The surface covered by this antibody fragment was a lysine-rich helical face, together with nearby loops and strand residues, on the addiction module toxin RelE from Dialister. Every structure and outcome we will look at was predicted by computer, and none was measured.

Our target: MYSVVFEKQAIKQLSKISKIGQLQIKKLITKIENAENPRYIGKALTHNLKGFWRYRAGDYRVICEIKDDKCIVVVINIGNRREIYDRV

Our starting Fv: VH: EVKLLESGGGLVKPGGSLKLSCTASGITFSRYGMSWVRQIPEKRLEWVASISRDGNTYYPDSVAGRFTISRDNVRNILYLQMSSLRSEDTALYYCARHKKFDYWGQGTLVTVSS VL: DIVMTQAAFSNPVTLGTSASISCRSTKSIEEKNGFPLLYWYLQKPGQSPQLLIYQTEFRHSGVPNRFSSSGSGTDFTLRISRVEAEDVGVYYCAQREGNRYTFGGGTKLEIK

Co-folded model of the target and the binder:
């Protein structure tokens, strides 16, 4: 199982999201932490975001990097689906 | 397919010692914590030891100082060294994957009796 | 020390109807990500326990959606809709506090 950690900008982004959005993201984080392989519930990104993974929580998207050697998933960005790719 | 198989159970006198083994296959053993959970017939389950993937160990007061959990990440074997055994340690001993116990072995029976 | 309490037997149920199993603790269950670290296991006759629910409301992979659970604080409930013969067995709740675990005494599901 993988541990989920947040970069500083992702912590800030989470704190600005509605309580309903925060709950959706917390449910996603719980599922990621308990997945056999976190890749199974996400989508590999391509082109300029190759090496990153995208997850969905309601209208929000969560961009992560998976570090298998440490068994961690690093949350890099959280945002709505229209804005998330501009910030990565 | 994940498989956990316990062995090393048997009959032992009070005050005696016994070492249990659990072989793991179908997982990357070194990436996961492991636990021992015991079940006394017709009674509740009791957690008795855990070891993190980094080697940190945890025990309840009922077995602390008497039981030692360890692991061999090369051979994919989990161990439980039991010492100063008491009649109340009589149980079926399972190995299970820490933290949510999503995989269990079939158990190995330890009987502590005069 | 935290104590997890379950009734030893459920009220008997008719196949195809719903069952509820209660689990209570002597203190509030530790949370992670806002979800109590409370787990449900089923032990079918002659088998090892199997995970059903983790962190109060999350179904383990492969568990049918007729199993659900909810609760907070000290009171938790497992619900089984449309009970089937294969659901017979003993249901255990367990809590995790840090890296320490406490199991309830188990509740045997009975079919009429």
């Amino acid at each position: 199982m993988y541990s989920v950690v947040f970069e500083k900008q992702a912590i800030k982004q989470l704190s600005k999201i509605s309580k309903i959005g925060q709950l959706q993201i917390k449910k996603l984080i719980t599922k990621i932490e308990n997945a056999e392989n976190p890749r199974y519930i996400g989508k590999a990104l391509t082109h300029n975001l190759k090496g990153f993974w995208r997850y969905r929580a309601g209208d929000y998207r969560v961009i992560c990097e998976i570090k298998d050697d440490k068994c961690i998933v690093v949350v890099i960005n959280i945002g709505n689906r229209r804005e998330i790719y501009d910030r990565v | 397919e994940v498989k956990l198989l316990e062995s090393g159970g048997g009959l032992v006198k009070p005050g005696g010692s016994l070492k249990l083994s659990c072989t793991a296959s179908g997982i990357t053993f070194s990436r996961y914590g492991m636990s021992w959970v015991r079940q006394i017939p017709e009674k509740r389950l009791e957690w008795v030891a855990s070891i993190s993937r980094d080697g940190n160990t945890y025990y309840p007061d009922s077995v602390a100082g008497r039981f030692t959990i360890s692991r061999d990440n090369v051979r994919n074997i989990l161990y439980l060294q039991m010492s100063s055994l008491r009649s109340e340690d009589t149980a079926l001993y399972y190995c299970a994957r820490h933290k949510k116990f999503d995989y269990w072995g079939q158990g190995t029976l330890v009987t502590v009796s005069s | 020390d935290i104590v997890m309490t379950q009734a030893a037997f459920s009220n008997p149920v008719t196949l195809g109807t719903s069952a509820s199993i209660s689990c209570r603790s002597t203190k509030s269950i530790e949370e992670k990500n806002g979800f109590p670290l409370l787990y449900w296991y089923l032990q079918k006759p002659g088998q090892s326990p199997q995970l059903l629910i983790y962190q109060t409301e999350f179904r383990h992979s492969g568990v049918p959606n007729r199993f659900s659970s909810s609760g907070s604080g000290t009171d938790f409930t497992l619900r089984i809709s449309r009970v089937e013969a294969e659901d017979v067995g003993v249901y255990y709740c367990a809590q995790r506090e840090g890296n320490r675990y406490t199991f309830g005494g188990g509740t045997k599901l009975e079919i009429k």

The prefixes H: and L: mark the binder's heavy and light chains, each numbered sequentially, and unprefixed residues belong to the target. A script chose the changes, and each candidate was built on the current lead and compared with it.

## Candidate 1

We began with H:p.Tyr32Asn, H:p.Arg97Gly, L:p.Phe35Arg and L:p.Tyr54Asn. At the target's Glu36, H:Tyr32 made a hydrogen bond and H:Arg97 a salt bridge. L:Phe35, in CDR-L1, lay against Leu23, Lys26 and Lys27, and the framework residue L:Tyr54 against Asn34.

Together, the changes seemed to diminish predicted affinity sharply. No reliable complex emerged. Removing partners of Glu36 and putting a positive charge beside lysines were both plausible causes.

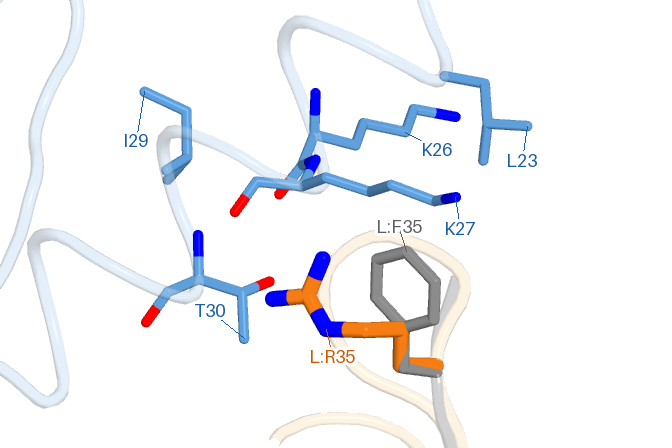
L:p.Phe35Arg overlaid on the earlier pose near Leu23, Lys26 and Lys27, with the old side chain gray, the new one orange and target residues blue. Throughout, dashed lines are the polar contacts of just the one model drawn; some don't hold up in repeat predictions, and the text doesn't count them.

## Candidate 2

Next came L:p.Asn33Gln, in CDR-L1, where the asparagine hydrogen-bonded to Thr30 and Glu33.

This variant was predicted to be strongly affinity-lowering. It could not be placed on the target with confidence. Glutamine offers the same amide one carbon farther out, so I suspect this site depended on exact reach or loop shape.

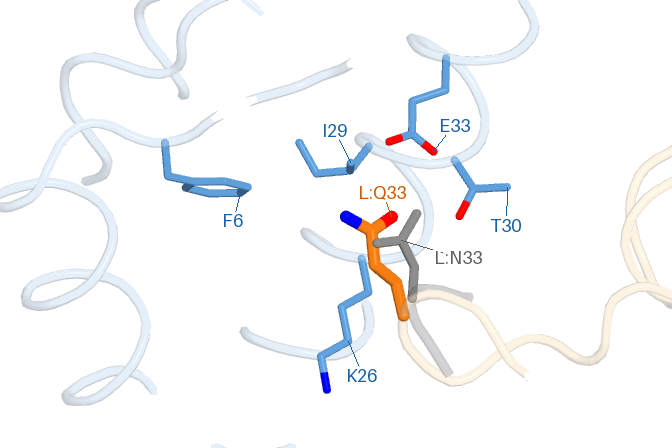
L:p.Asn33Gln superimposed on the earlier pose, with Thr30 and Glu33.

## Candidate 3

Here H:p.Tyr103Ile was paired with L:p.Phe35Asn. The CDR-H3 tyrosine only grazed Glu36, while the phenylalanine covered Leu23, Lys26 and Lys27.

The pair was likely a major setback for computed binding, and its position on the target was uncertain. A small amide would be a poor substitute for a ring resting on leucine and the hydrocarbon stems of lysines, though the heavy-chain change may also have contributed.

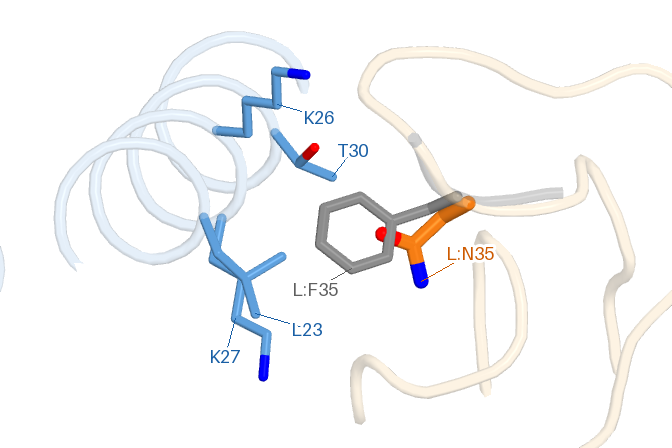
L:p.Phe35Asn beside Leu23, Lys26, Lys27 and Thr30.

## Candidate 4

L:p.His60Asn replaced a CDR-L2 histidine that had no persistent contact with the target.

There was reason to expect that it made binding much weaker. No dependable binding arrangement was found, and the contacts did not explain why.

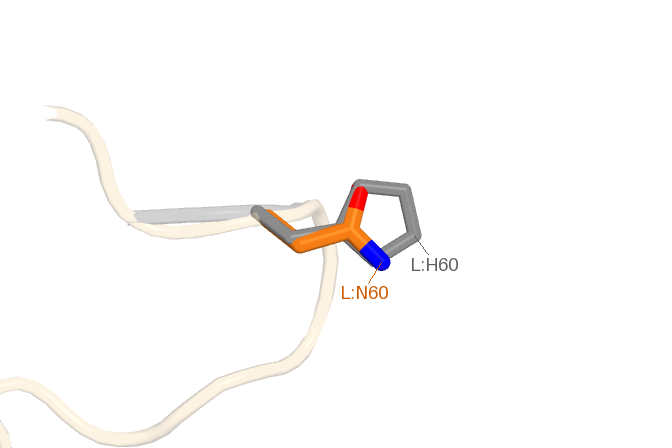
L:p.His60Asn overlaid on the earlier pose, with no target residue near enough to draw.

## Candidate 5

L:p.Ile29Val trimmed one carbon from a CDR-L1 residue that also lacked a stable target contact.

Its predicted affinity class was improved, and it became the current lead. Valine made no lasting contact either. It may have subtly repositioned the loop carrying L:Asn33 and L:Phe35, but that is conjecture.

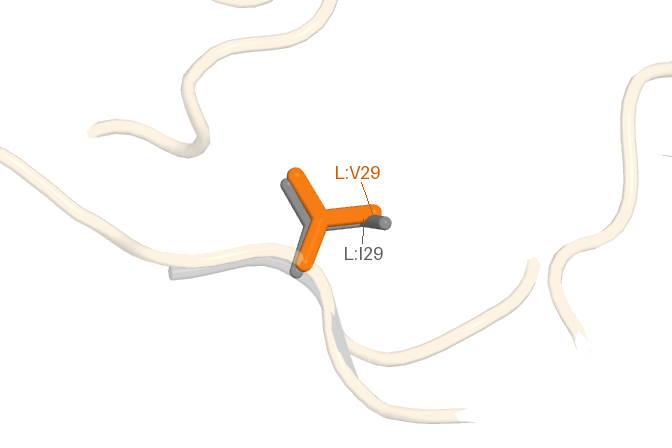
L:p.Ile29Val, with no target residue close enough to show.

## Candidate 6

This candidate combined H:p.Arg31Leu, H:p.Arg97Lys, L:p.Asn33Ser and L:p.Tyr54Leu. H:Arg31 brushed Met1, Tyr2 and Asp68, and H:Arg97 paired with Glu36. L:Asn33 bonded to Thr30 and Glu33, and L:Tyr54 rested on Asn34.

With these engineered in, the target was predicted to find the binder a far looser partner. The complex was too uncertain to read. Lysine keeps arginine's charge and serine can still hydrogen-bond, but neither reproduces the original geometry. That may have mattered, although no change was isolated.

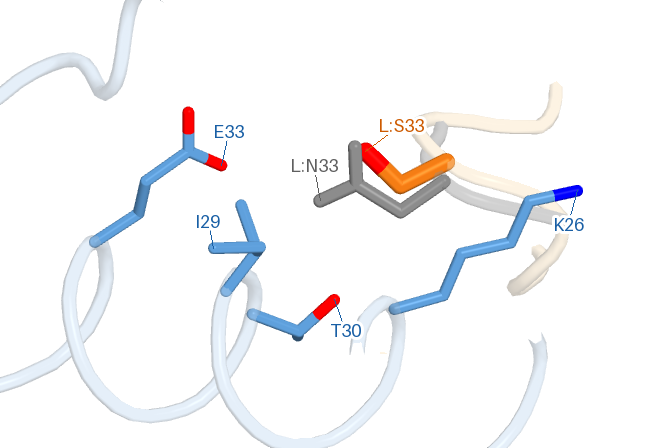
L:p.Asn33Ser with Lys26, Ile29, Thr30 and Glu33.

## Candidate 7

H:p.Arg53Glu reversed the charge of a CDR-H2 residue lying against Cys71. Alongside it, L:p.Phe35Ile replaced the ring over Leu23, Lys26 and Lys27.

The two appeared to diminish predicted affinity. The glutamate held no steady contact, and the isoleucine reached only Lys27, although L:Gln55 gained packing against Thr30. The lost coverage at either site could have accounted for the decline.

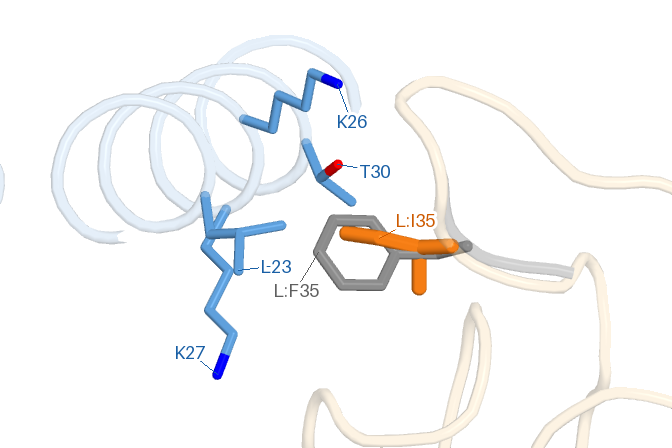
L:p.Phe35Ile near Leu23, Lys26, Lys27 and Thr30.

## Candidate 8

The same positions now received H:p.Arg53Lys and L:p.Phe35Leu, replacing the arginine at Cys71 and the ring on the helix.

This variant was modelled as strongly affinity-lowering. Lysine lost Cys71 despite keeping the charge, and leucine leaned on Thr30 instead of the ring's former partners. L:Gln55 also picked up Thr30 but lost its hydrogen bond to Asn34. Matching charge and greasiness was apparently insufficient without matching shape.

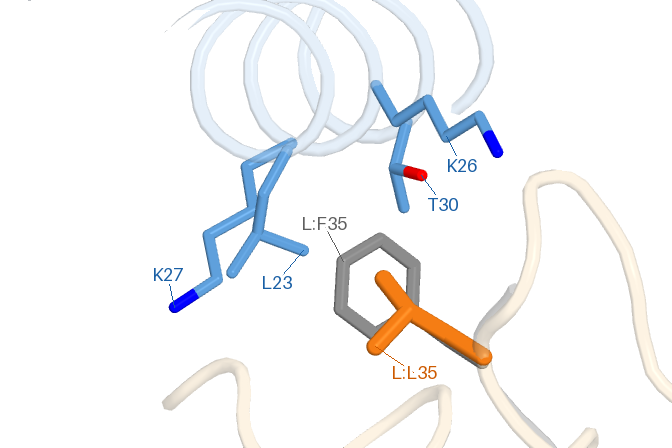
L:p.Phe35Leu among Leu23, Lys26, Lys27 and Thr30.

## Candidate 9

We then had L:p.Lys32Arg with L:p.Asn99Asp. The CDR-L1 lysine formed a salt bridge with Glu33, while the CDR-L3 asparagine had no regular target partner.

The pair was likely an improvement in predicted binding, and both changes entered the current lead. Arginine kept the salt bridge, and aspartate stayed clear of the target. A guanidinium can grip a carboxylate through paired hydrogen bonds, and added negative charge might suit this lysine-rich face, so either change could have helped.

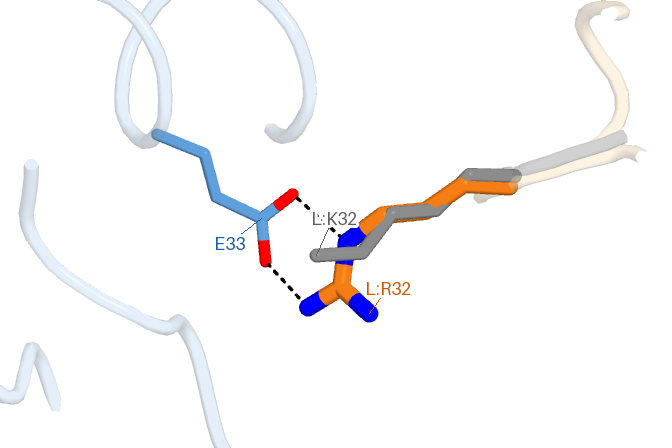
L:p.Lys32Arg next to Glu33.

## Candidate 10

L:p.Arg32Lys returned the partner of Glu33 to lysine. It came with L:p.Leu37Ala, at a CDR-L1 position without sustained target contact.

We had reason to expect much weaker binding from this pair. No credible placement emerged. Since earlier leads had accommodated the lysine, I suspect the missing leucine left the loop poorly supported, but that change was never tried alone.

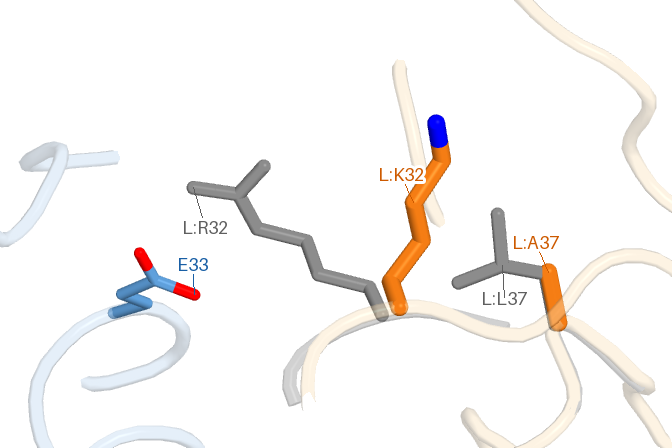
L:p.Arg32Lys and L:p.Leu37Ala laid over the earlier pose, with Glu33.

## Candidate 11

This set comprised H:p.Ser52Gly in CDR-H2, H:p.His98Asn and H:p.Phe101Leu in CDR-H3, and L:p.Glu30Gln in CDR-L1. None of the old residues consistently touched the target.

The computed affinity class was improved, and the whole set was carried into the current lead. The new residues made no steady contacts themselves, but H:Lys99 now lay against Met1, and H:Lys100 added packing on Asn34 to its hydrogen bond with that residue's backbone. CDR-H3 may have settled closer, though I cannot credit any single change.

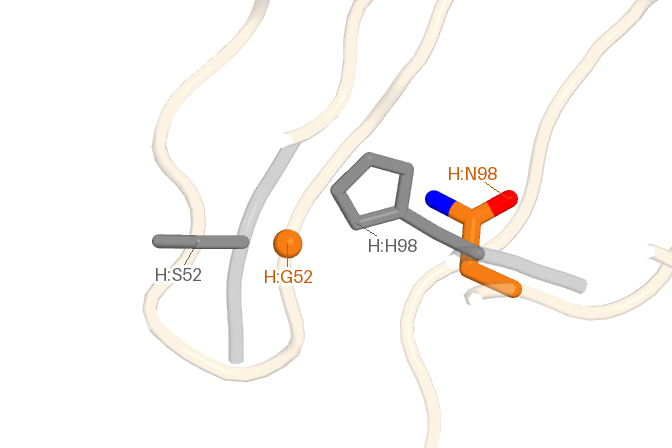
H:p.Ser52Gly and H:p.His98Asn, with no target residue within drawing range.

## Candidate 12

L:p.Asn33Pro replaced the asparagine that, in the current lead, hydrogen-bonded to Glu33.

With proline engineered in, the target was expected to find this a much looser partner. The binding geometry remained unresolved. Proline cannot donate a hydrogen bond and constrains the backbone. Taken with glutamine, this suggested that the site needed asparagine's particular fit.

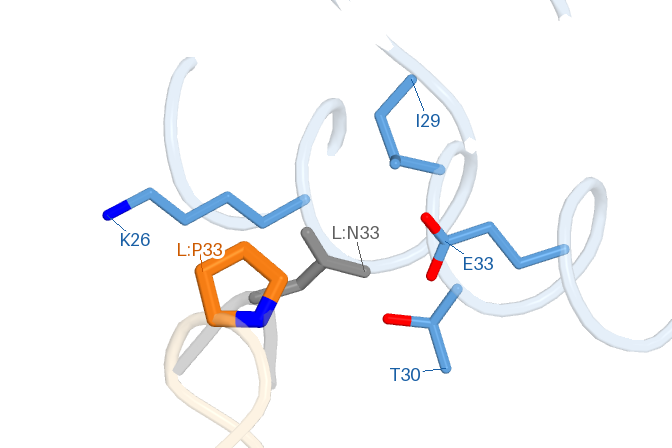
L:p.Asn33Pro overlaid on the earlier pose, near Thr30 and Glu33.

## Candidate 13

L:p.Phe58Trp enlarged the CDR-L2 ring that sat against Lys27, Thr30 and Lys31.

It seemed to diminish modelled affinity greatly, and no trustworthy complex was obtained. The larger, partly polar indole may not have fitted where a plain phenyl ring did.

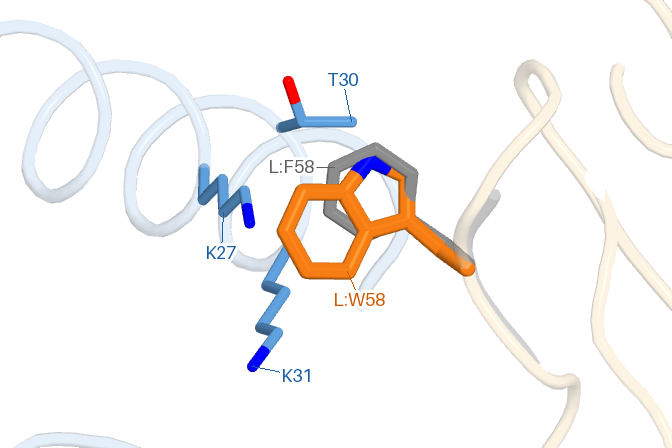
L:p.Phe58Trp superimposed on the earlier pose, with Lys27, Thr30 and Lys31.

## Candidate 14

L:p.Phe35Lys changed only the ring covering Leu23, Lys26 and Lys27.

The prediction marked this variant as severely affinity-lowering, with no well-defined placement. This time the effect belonged to that position alone. Losing the flat nonpolar surface was a likely cause, perhaps worsened by repulsion from the target's lysines.

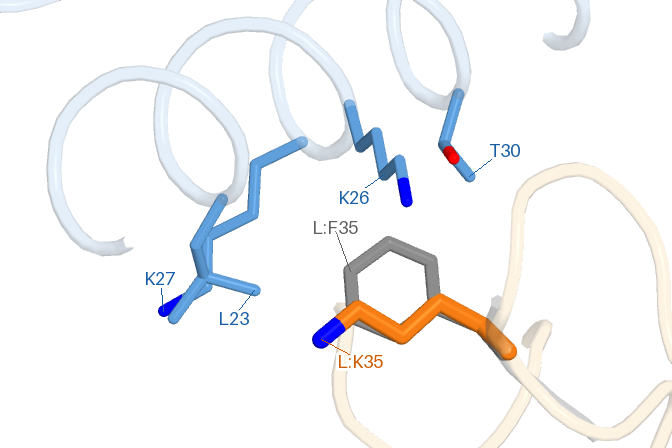
L:p.Phe35Lys laid over the earlier pose, beside Leu23, Lys26 and Lys27.

## Candidate 15

Here we had H:p.Tyr32Asp, L:p.Phe35Tyr, L:p.Glu57Pro and L:p.Phe58Ser. H:Tyr32 bonded to Glu36, and L:Glu57 formed a salt bridge with Lys27. The two phenylalanines together covered helix residues from Leu23 to Lys31.

The combination was likely a large setback for predicted affinity, and its contacts could not be assigned reliably. It put an acid at Glu36's partner position while removing a charge pair and a ring, any of which could have hurt. We therefore learned little about L:Tyr35 itself.

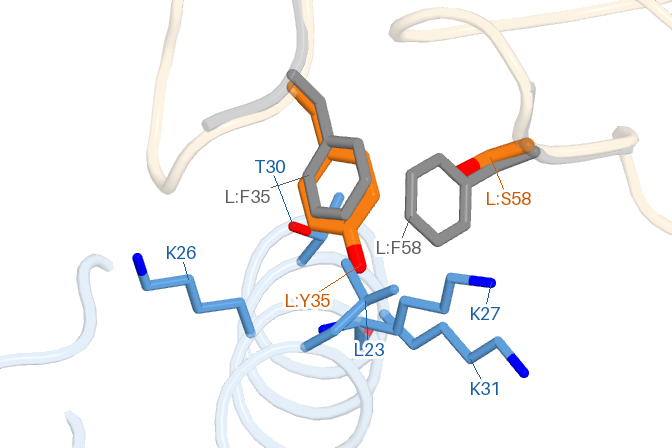
L:p.Phe35Tyr and L:p.Phe58Ser overlaid on the earlier pose, with Leu23, Lys26, Lys27, Thr30 and Lys31.

## Candidate 16

H:p.Arg31Lys exchanged one basic residue for another in CDR-H1, where the arginine just skimmed Met1 and Tyr2.

There was reason to expect binding that was neither appreciably stronger nor weaker, and the current lead stayed as it was. Lysine settled against Cys71. Trading one peripheral contact for another, at the same charge, apparently mattered little.

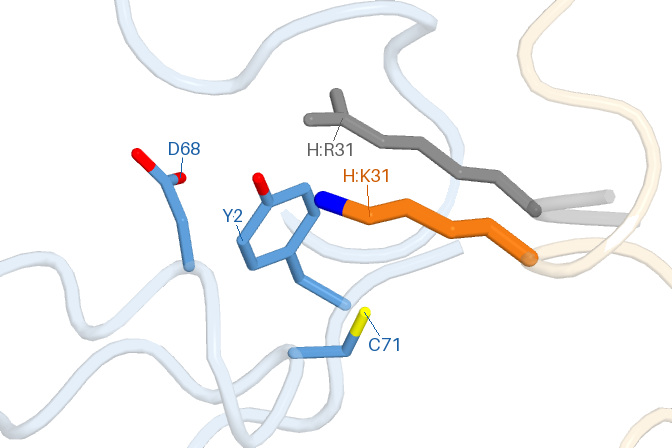
H:p.Arg31Lys with Tyr2, Asp68 and Cys71.

## Candidate 17

This candidate carried H:p.Tyr32Arg, H:p.Arg53Phe, H:p.Lys100Leu and L:p.Arg32Tyr. H:Tyr32 bonded to Glu36, and H:Arg53 lay on Cys71. H:Lys100 packed against Asn34 and bonded to its backbone, while L:Arg32 paired with Glu33.

Its predicted affinity class was heavily compromised. H:Arg32 did gain a salt bridge to Glu36 and packing on Met1. However, H:Phe53 lost Cys71, H:Leu100 kept only the packing on Asn34, and L:Gln55 no longer rested on Thr30. L:Tyr32 hydrogen-bonded to Glu33 and lay against it, but without the charge pairing. The losses presumably outweighed the gains.

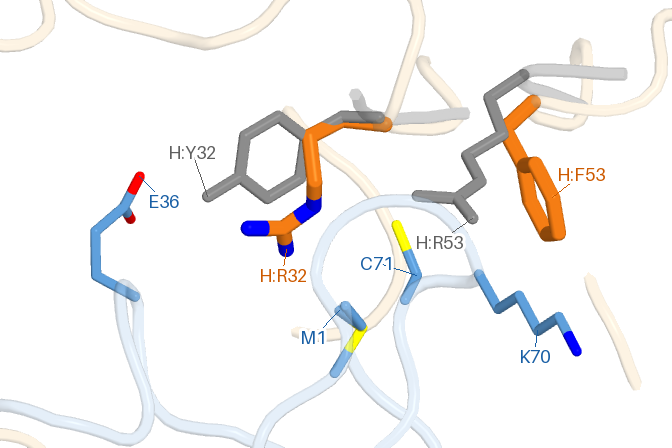
H:p.Tyr32Arg and H:p.Arg53Phe near Met1, Glu36, Lys70 and Cys71.

## Candidate 18

L:p.Phe58Tyr added a hydroxyl to the ring resting on Lys27, Thr30 and Lys31.

With this change engineered in, the target was predicted to find a far looser partner. Tyrosine retained Thr30 and Lys31 but lost Lys27, and the neighbouring salt bridge from L:Glu57 to Lys27 disappeared too. The hydroxyl may have displaced that lysine or shifted the loop. As with tryptophan, there seemed to be little room for anything beyond phenylalanine.

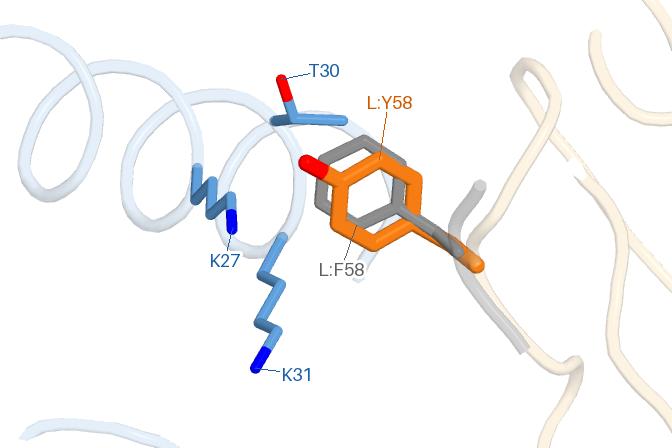
L:p.Phe58Tyr beside Lys27, Thr30 and Lys31.

## What this target wanted

The best design overall was candidate 11: VH: EVKLLESGGGLVKPGGSLKLSCTASGITFSRYGMSWVRQIPEKRLEWVASIGRDGNTYYPDSVAGRFTISRDNVRNILYLQMSSLRSEDTALYYCARNKKLDYWGQGTLVTVSS VL: DIVMTQAAFSNPVTLGTSASISCRSTKSVQERNGFPLLYWYLQKPGQSPQLLIYQTEFRHSGVPNRFSSSGSGTDFTLRISRVEAEDVGVYYCAQREGDRYTFGGGTKLEIK

It carried H:p.Ser52Gly, H:p.His98Asn, H:p.Phe101Leu, L:p.Ile29Val, L:p.Glu30Gln, L:p.Lys32Arg and L:p.Asn99Asp. Its interface was modelled with confidence, and its predicted binding was far better than at the start.

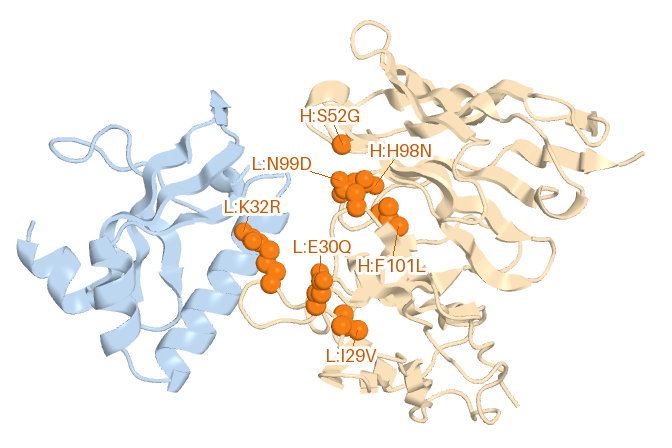
The whole final complex, with the target pale blue, the binder pale orange and side chains that differ from the start as orange spheres.

Along the helix, the predictions favored plain phenyl rings: L:Phe35 over Leu23, Lys26 and Lys27, and L:Phe58 over Lys27, Thr30 and Lys31. They also favored a short amide, L:Asn33, facing Glu33. These positions had the clearest support, because single changes tested them.

Around that core, with less direct evidence, the predictions favored complementary charges: L:Glu57 for Lys27, L:Arg32 for Glu33, and H:Arg97 for Glu36, joined by the hydrogen bond from H:Tyr32. The acidic H:Asp102 remained near Glu36 and was never varied. Asn34 was held by the ring of L:Tyr54, the amide of L:Gln55 and the long side chain of H:Lys100. At the edge, H:Lys99 met Met1, and H:Arg53 met Cys71, a contact none of its replacements kept.

The predictions argued against enlarging L:Phe58, putting positive charge in place of L:Phe35, lengthening or rigidifying L:Asn33, and replacing several contact residues at once. Residues away from the target were not automatically safe, as L:His60 showed. Still, that was where most of the retained changes lay, and the predictions favored keeping the contact chemistry while adjusting the loops around it.